# Substitutions in a minibinder against a DUF3301 domain

An arginine on a strand stands out in a site otherwise dominated by leucines, spread over the helical and strand surfaces of the target. That target is a DUF3301 domain-containing protein from unclassified Gammaproteobacteria, possibly one domain of it. All structures and binding outcomes here were computed, and none has experimental support.

Target sequence: MSGYELALLGGLALLVWYVWDGMRAKERARTAGRRACERADVQFLDDSVVRDKLRLRRASSGRVELCRNFAFEFTSDGERRYRGHVTLCGGQITDLYMEPYRVSSVESPWAGGG

Starting binder, 66 residues: HPYFMVEAIKEGAKKTVEIAKNHPKLAPLAILHLLVSIYVLKDMGEEEAAEEVREELEDLIREIYQ

Computed backbone of the complex, before any changes:
């Protein structure tokens, strides 16, 4: 009896950890995407963050890690949406990308300081 | 997606159903386990696998509560 109960609890704990870690990862990805947009002087679209890829990889320590790729959208001039992504593996950001975007008609090197 | 993760969840679901049938007082825990398994499979994009587990859950509920 206790062995079966432990198996159910153990399995449930792993599943719950997966869900909790994914929620944490999404929030971290949202924050990273927003900060990247602030640095680029573009508008981050807060409700655009979605997870679009999940995979396992082996960390440099030899342990297997779960990697989550999150897509987000942003706009430079309010007219066109561009895509970016944030990849987290083992709780750490391993990649951040923003597609090339058009700077608006008031676009200018005036934002050269960021 | 990692293929073995999906298969492990599916096999765990089958074992969970078996445990609940043999130990009915664990049925609430098993049902919760299956519901979370379905959610996780859908989150992984494995809709077919999630539907398989959902069918197993429905069968379990019918068996225990009939």
């Amino acid at each position: 009896m206790s062995g079966y109960e432990l198996a159910l609890l153990g399995g449930l704990a792993l599943l719950v950890w997966y869900v909790w870690d994914g929620m944490r990862a999404k929030e971290r990805a949202r924050t990273a995407g927003r900060r990247a947009c602030e640095r680029a002087d573009v508008q981050f679209l807060d409700d655009s963050v979605v997870r679009d890829k999940l995979r396992l990889r082996r960390a440099s320590s030899g342990r297997v890690e779960l990697c989550r790729n999150f897509a987000f959208e942003f706009t430079s001039d309010g007219e066109r949406r561009y895509r970016g992504h944030v990849t987290l593996c083992g709780g750490q950001i391993t990649d951040l990308y923003m597609e090339p975007y058009r700077v608006s008609s008031v676009e200018s090197p005036w934002a050269g300081g960021g | 997606h990692p293929y073995f993760m999906v298969e492990a969840i599916k096999e765990g679901a089958k074992k969970t159903v078996e445990i609940a049938k043999n130990h009915p007082k664990l049925a609430p825990l098993a049902i919760l386990h299956l519901l979370v398994s379905i959610y996780v499979l859908k989150d992984m994009g494995e809709e077919e696998a999630a539907e398989e587990v959902r069918e197993e859950l429905e069968d379990l509920i019918r068996e225990i509560y009939q």

The binder presented two helices to the target, and its D43 formed a salt bridge with the arginine, target R51. Each design carried one substitution and was compared with the baseline, the best design up to that point.

## 1. P2W

The P2W variant was predicted to bind the target far worse. Near the start of helix 1, binder P2 had rested against target R55. Tryptophan lay against target L54 and L56 instead, and binder I9 lost contact with target L15. The bulky ring may have shifted the helix. The substitution was dropped.

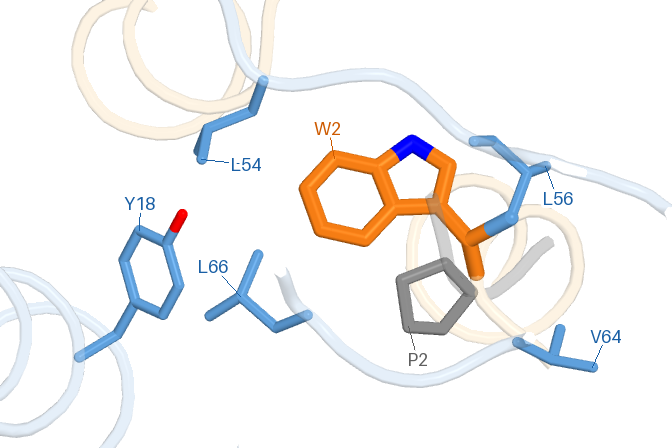
P2W, with the old binder laid onto the new pose, showing the old side chain in gray, the new one in orange, and target Y18, L54, L56, V64 and L66 in blue. These views use one predicted model apiece and draw its polar contacts as dashes; a bond that most other predictions lack is treated as absent in the text.

## 2. I19W

For I19W, predicted binding was about as tight as the baseline's. In helix 1, tryptophan kept the isoleucine's contacts with target Y4 and L8 and added E5. However, binder T16 and L26 lost target L8, and binder H23 lost target Y4. Gains and losses plausibly cancelled, and I19 was retained.

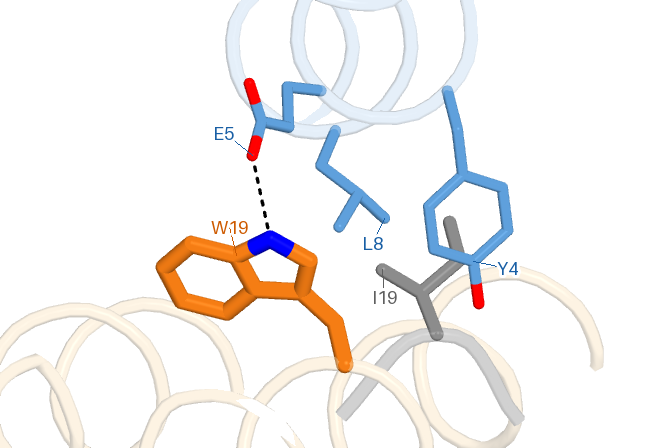
I19W with target Y4, E5 and L8.

## 3. M5E

Introducing M5E weakened predicted binding. Binder M5, in helix 1, had packed against target L66, whereas glutamate made no lasting contact. A carboxylate is probably a poor partner for this leucine-rich strand surface. The baseline was unchanged.

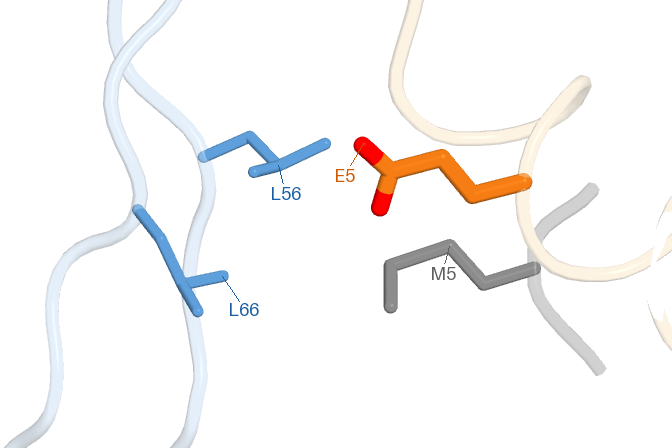
M5E with target L56 and L66.

## 4. H33T

The H33T substitution sharply reduced predicted affinity and was discarded. Binder H33, in helix 2, had lain against target G11 and L12 and hydrogen-bonded to the L12 backbone. The variant could not be placed reliably on the target. Threonine may be too short to reach the backbone beside the glycine, which has no side chain to bridge the gap.

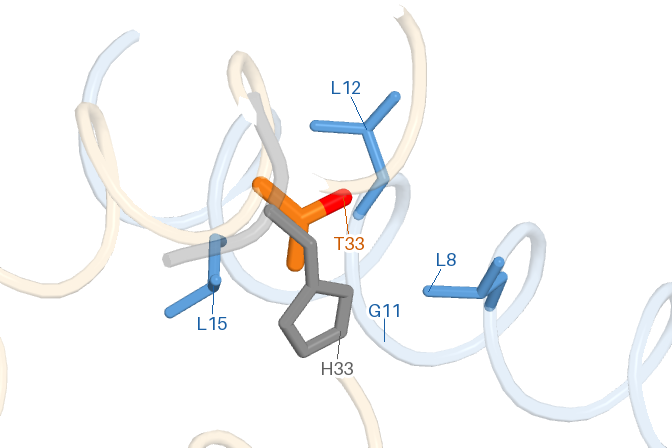
H33T with target L8, G11, L12 and L15.

## 5. M5D

With M5D, predicted affinity fell. Like glutamate, aspartate gave up the contact with target L66 and found no stable replacement. Binder F4 gained contact with target Y18, but this apparently did not offset the loss of a hydrophobic side chain. Methionine stayed.

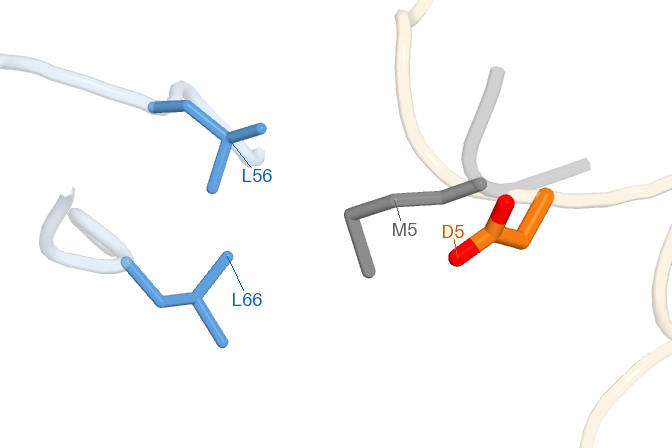
M5D with target L56 and L66.

## 6. M5L

Against the baseline, the M5L variant won on predicted affinity. Leucine packed against target L56, where methionine had met L66. It is similarly hydrophobic but less flexible and suits a helix well, which may have allowed a better fit against the strand leucines. M5L was carried forward.

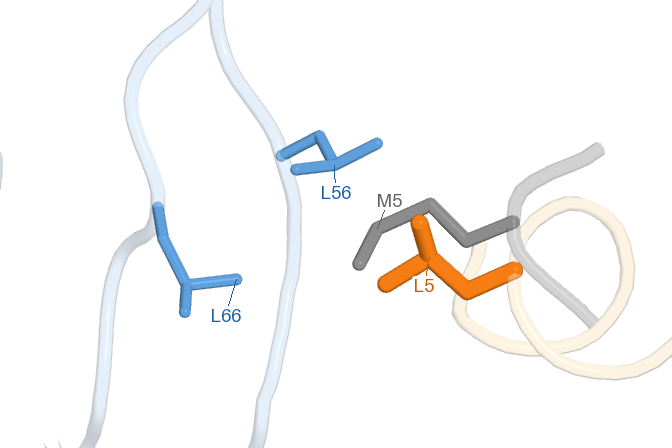
M5L with target L56 and L66.

## 7. I9W

The I9W variant bound far worse in the prediction and was not kept. Both isoleucine and tryptophan touched target L15 from helix 1. However, binder H33 lost its hydrogen bond to the target L12 backbone, and binder M44 lost target Y18. The large ring probably disturbed the seating of helix 2.

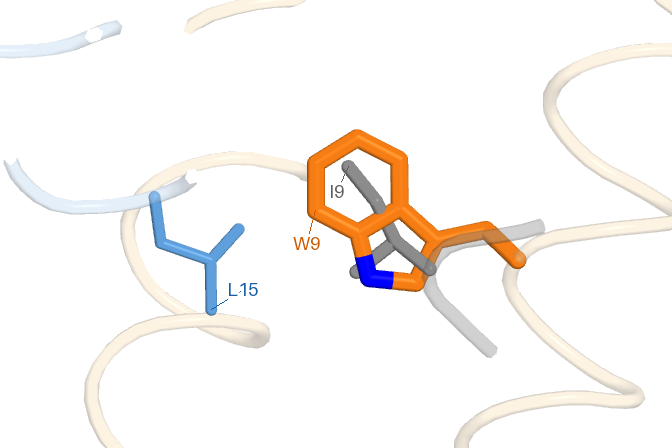
I9W with target L15.

## 8. D43Q

For D43Q, modelled binding was much looser. In helix 2, binder D43 had packed against and hydrogen-bonded to target Y18, and held target R51 through a salt bridge and a backbone hydrogen bond. No dependable pose emerged with glutamine. Being neutral and longer, it cannot form the salt bridge and probably fitted the hydrogen bonds poorly. D43 was retained.

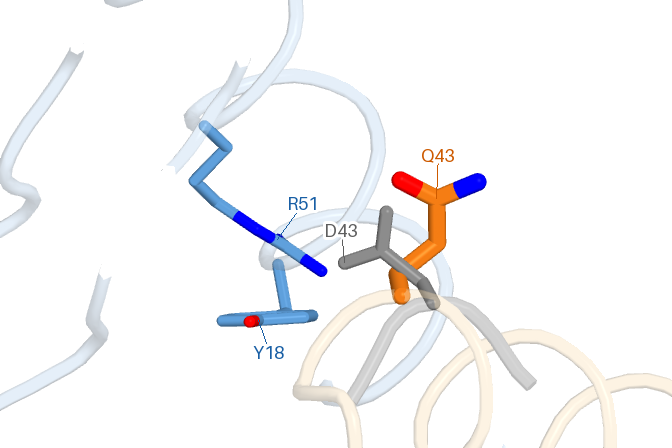
D43Q with target Y18 and R51.

## 9. H1Y

Introducing H1Y greatly weakened predicted binding. Binder H1, in the N-terminal loop, had only grazed target R55, yet the tyrosine variant had no reliable placement. So marginal a contact did not explain the size of the loss. The substitution was rejected.

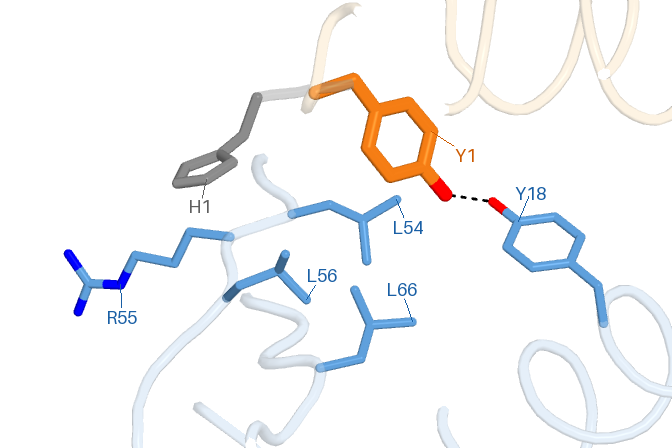
H1Y with target Y18, L54, R55, L56 and L66.

## 10. L5A

The L5A substitution reduced predicted affinity. Alanine did not maintain the leucine's contact with target L56, and binder L26 lost target Y4. Together with the acidic variants, this suggested that position 5 needed both hydrophobicity and reach. Leucine remained in the baseline.

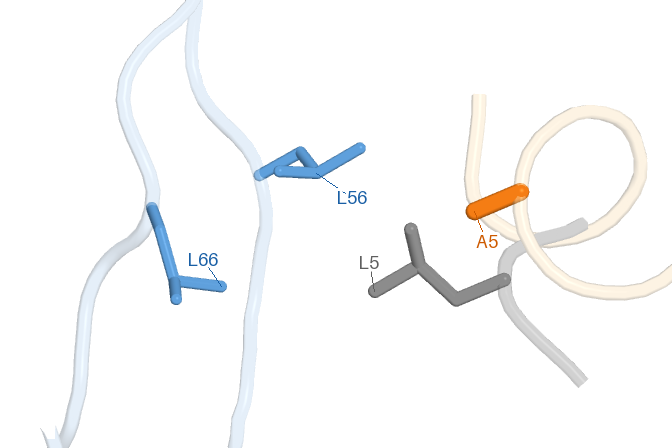
L5A with target L56 and L66.

## 11. I9V

With I9V, predicted affinity rose. Valine, one carbon smaller, kept the contact with target L15. Binder H33 gained a hydrogen bond to the target L8 backbone and packed against L15, giving up its packing on L8 and L12. Less bulk at position 9 may have let the histidine settle more favorably, consistent with the opposite effect of tryptophan. I9V joined M5L in the baseline.

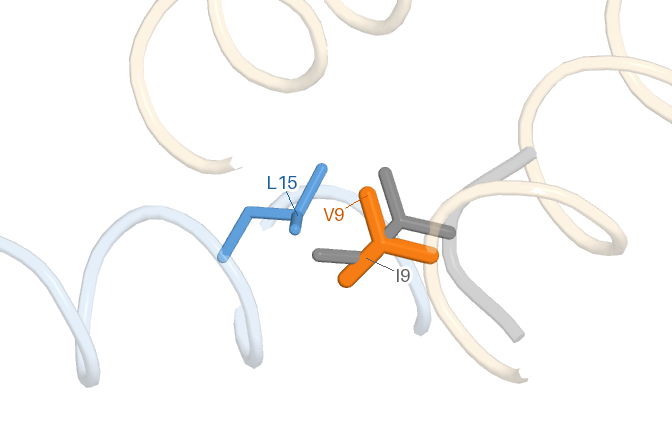
I9V with target L15.

## 12. Y39Q

Against the baseline, the Y39Q variant lost heavily on predicted affinity and was set aside. Binder Y39, in helix 2, had covered target V19, while glutamine made no persistent contact. Binder H33 also lost its hydrogen bond to the target L8 backbone and returned to packing on L8 and L12. A flexible amide was probably a poor replacement for an aromatic face against valine.

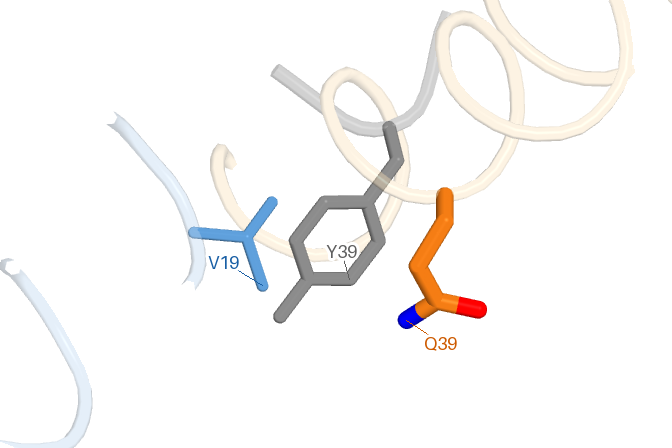
Y39Q with target V19.

## 13. V40Y

The V40Y variant was predicted to bind much worse. Binder V40, in helix 2, had fitted against target L15 and Y18. With tyrosine, the binder's position on the target was uncertain, possibly because the space could not take an aromatic ring. Valine was kept.

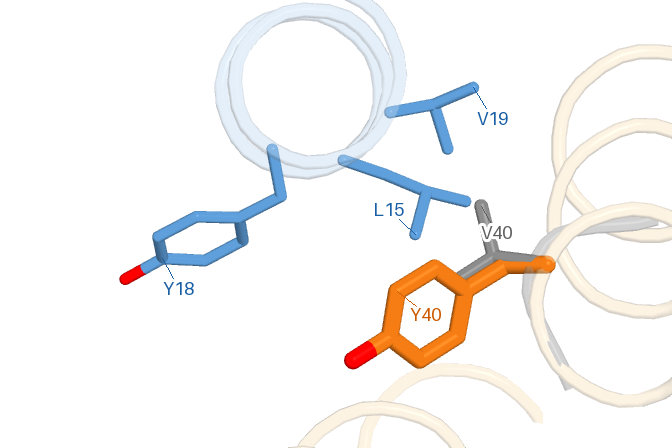
V40Y with target L15, Y18 and V19.

## 14. E46D

For E46D, predicted binding was tighter. Binder position 46 lay in a loop, and neither glutamate nor aspartate made a consistent target contact. The substitution shortened the side chain and preserved its charge, but the contacts did not account for the gain. E46D was carried forward.

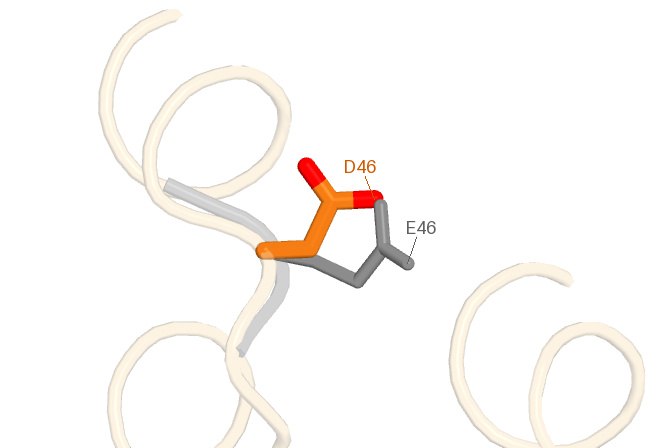
E46D, with no target residue close enough to be drawn.

## 15. A30K

Introducing A30K weakened predicted binding severely. Binder A30, in helix 2, had just brushed target L8, and lysine packed against it. The added contact probably came at the cost of crowding a long, charged side chain against a hydrophobic surface. Alanine was retained.

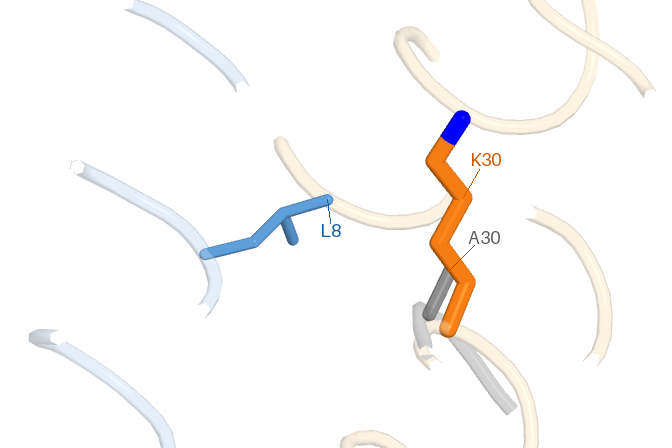
A30K with target L8.

## 16. V36F

The V36F substitution was roughly neutral for predicted affinity. In helix 2, phenylalanine preserved the valine's contacts with target L12 and L15 and extended to target V16 and V19. There appeared to be room for a ring here, but the wider contact brought no clear benefit. The baseline kept valine.

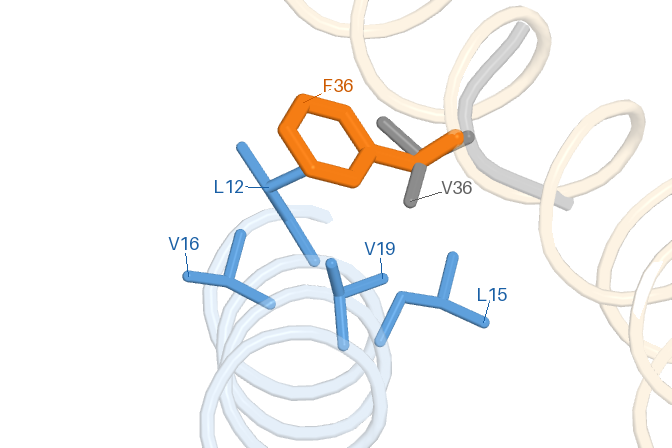
V36F with target L12, L15, V16 and V19.

## 17. L5P

With L5P, predicted affinity fell steeply. In this baseline, binder L5 touched both target L54 and L56, whereas proline touched only L56. Proline has less reach and lacks a backbone amide hydrogen, so it may also have distorted helix 1. It was not adopted.

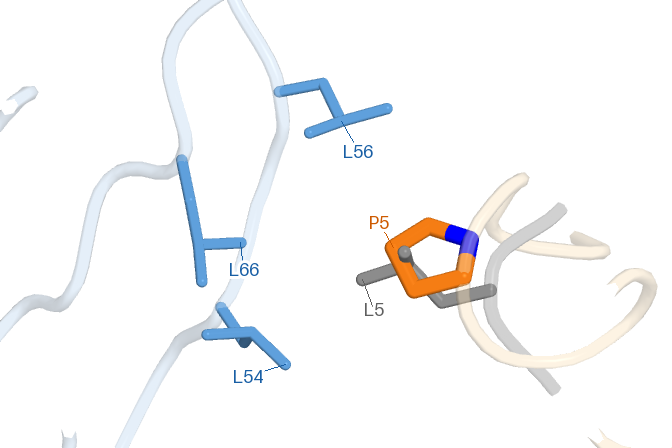
L5P with target L54, L56 and L66.

## Final design

The best design combined M5L, I9V and E46D. It was predicted to bind far better than the starting binder, and its interface was modelled with confidence.

Final sequence: HPYFLVEAVKEGAKKTVEIAKNHPKLAPLAILHLLVSIYVLKDMGDEEAAEEVREELEDLIREIYQ

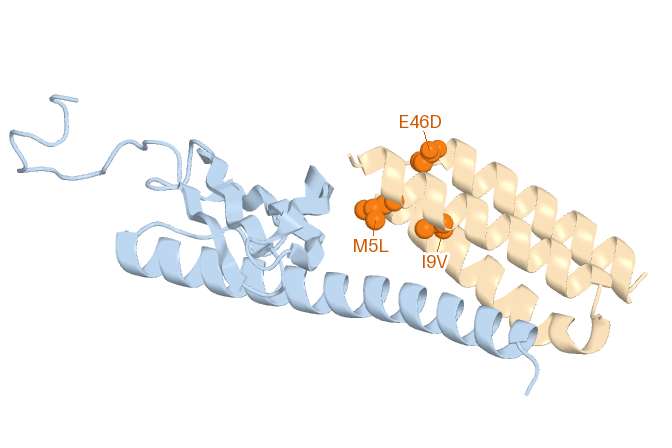
The whole final complex, with the target in pale blue, the binder in pale orange, and side chains that differ from the start as orange spheres.

## What the predictions favor

The predictions favor a mostly hydrophobic interface with two polar anchors. One is binder H33, lying over target G11 and hydrogen-bonding to the backbone of target L8 and L12. The other is binder D43, engaging target Y18 and R51.

Among the hydrophobic contacts, they favor leucine at binder position 5 against target L54 and L56, valine at 9 against L15, tyrosine at 39 against V19, and compact valine at 40 against L15 and Y18. Binder T16, I19, H23, L26, L29 and L32 complete the cover of target Y4 through L12, although only position 19 was varied in that group. Outside the interface, aspartate is preferred to glutamate at binder position 46, for reasons that remain unclear.

The predictions argue against shortening the histidine anchor or neutralizing the aspartate anchor. They also disfavor acidic residues, alanine or proline at binder position 5, lysine at 30, glutamine at 39, and the large aromatics tried at 1, 2, 9 and 40. Rings are tolerated at 19 and 36, but reaching more target residues does not by itself improve predicted binding.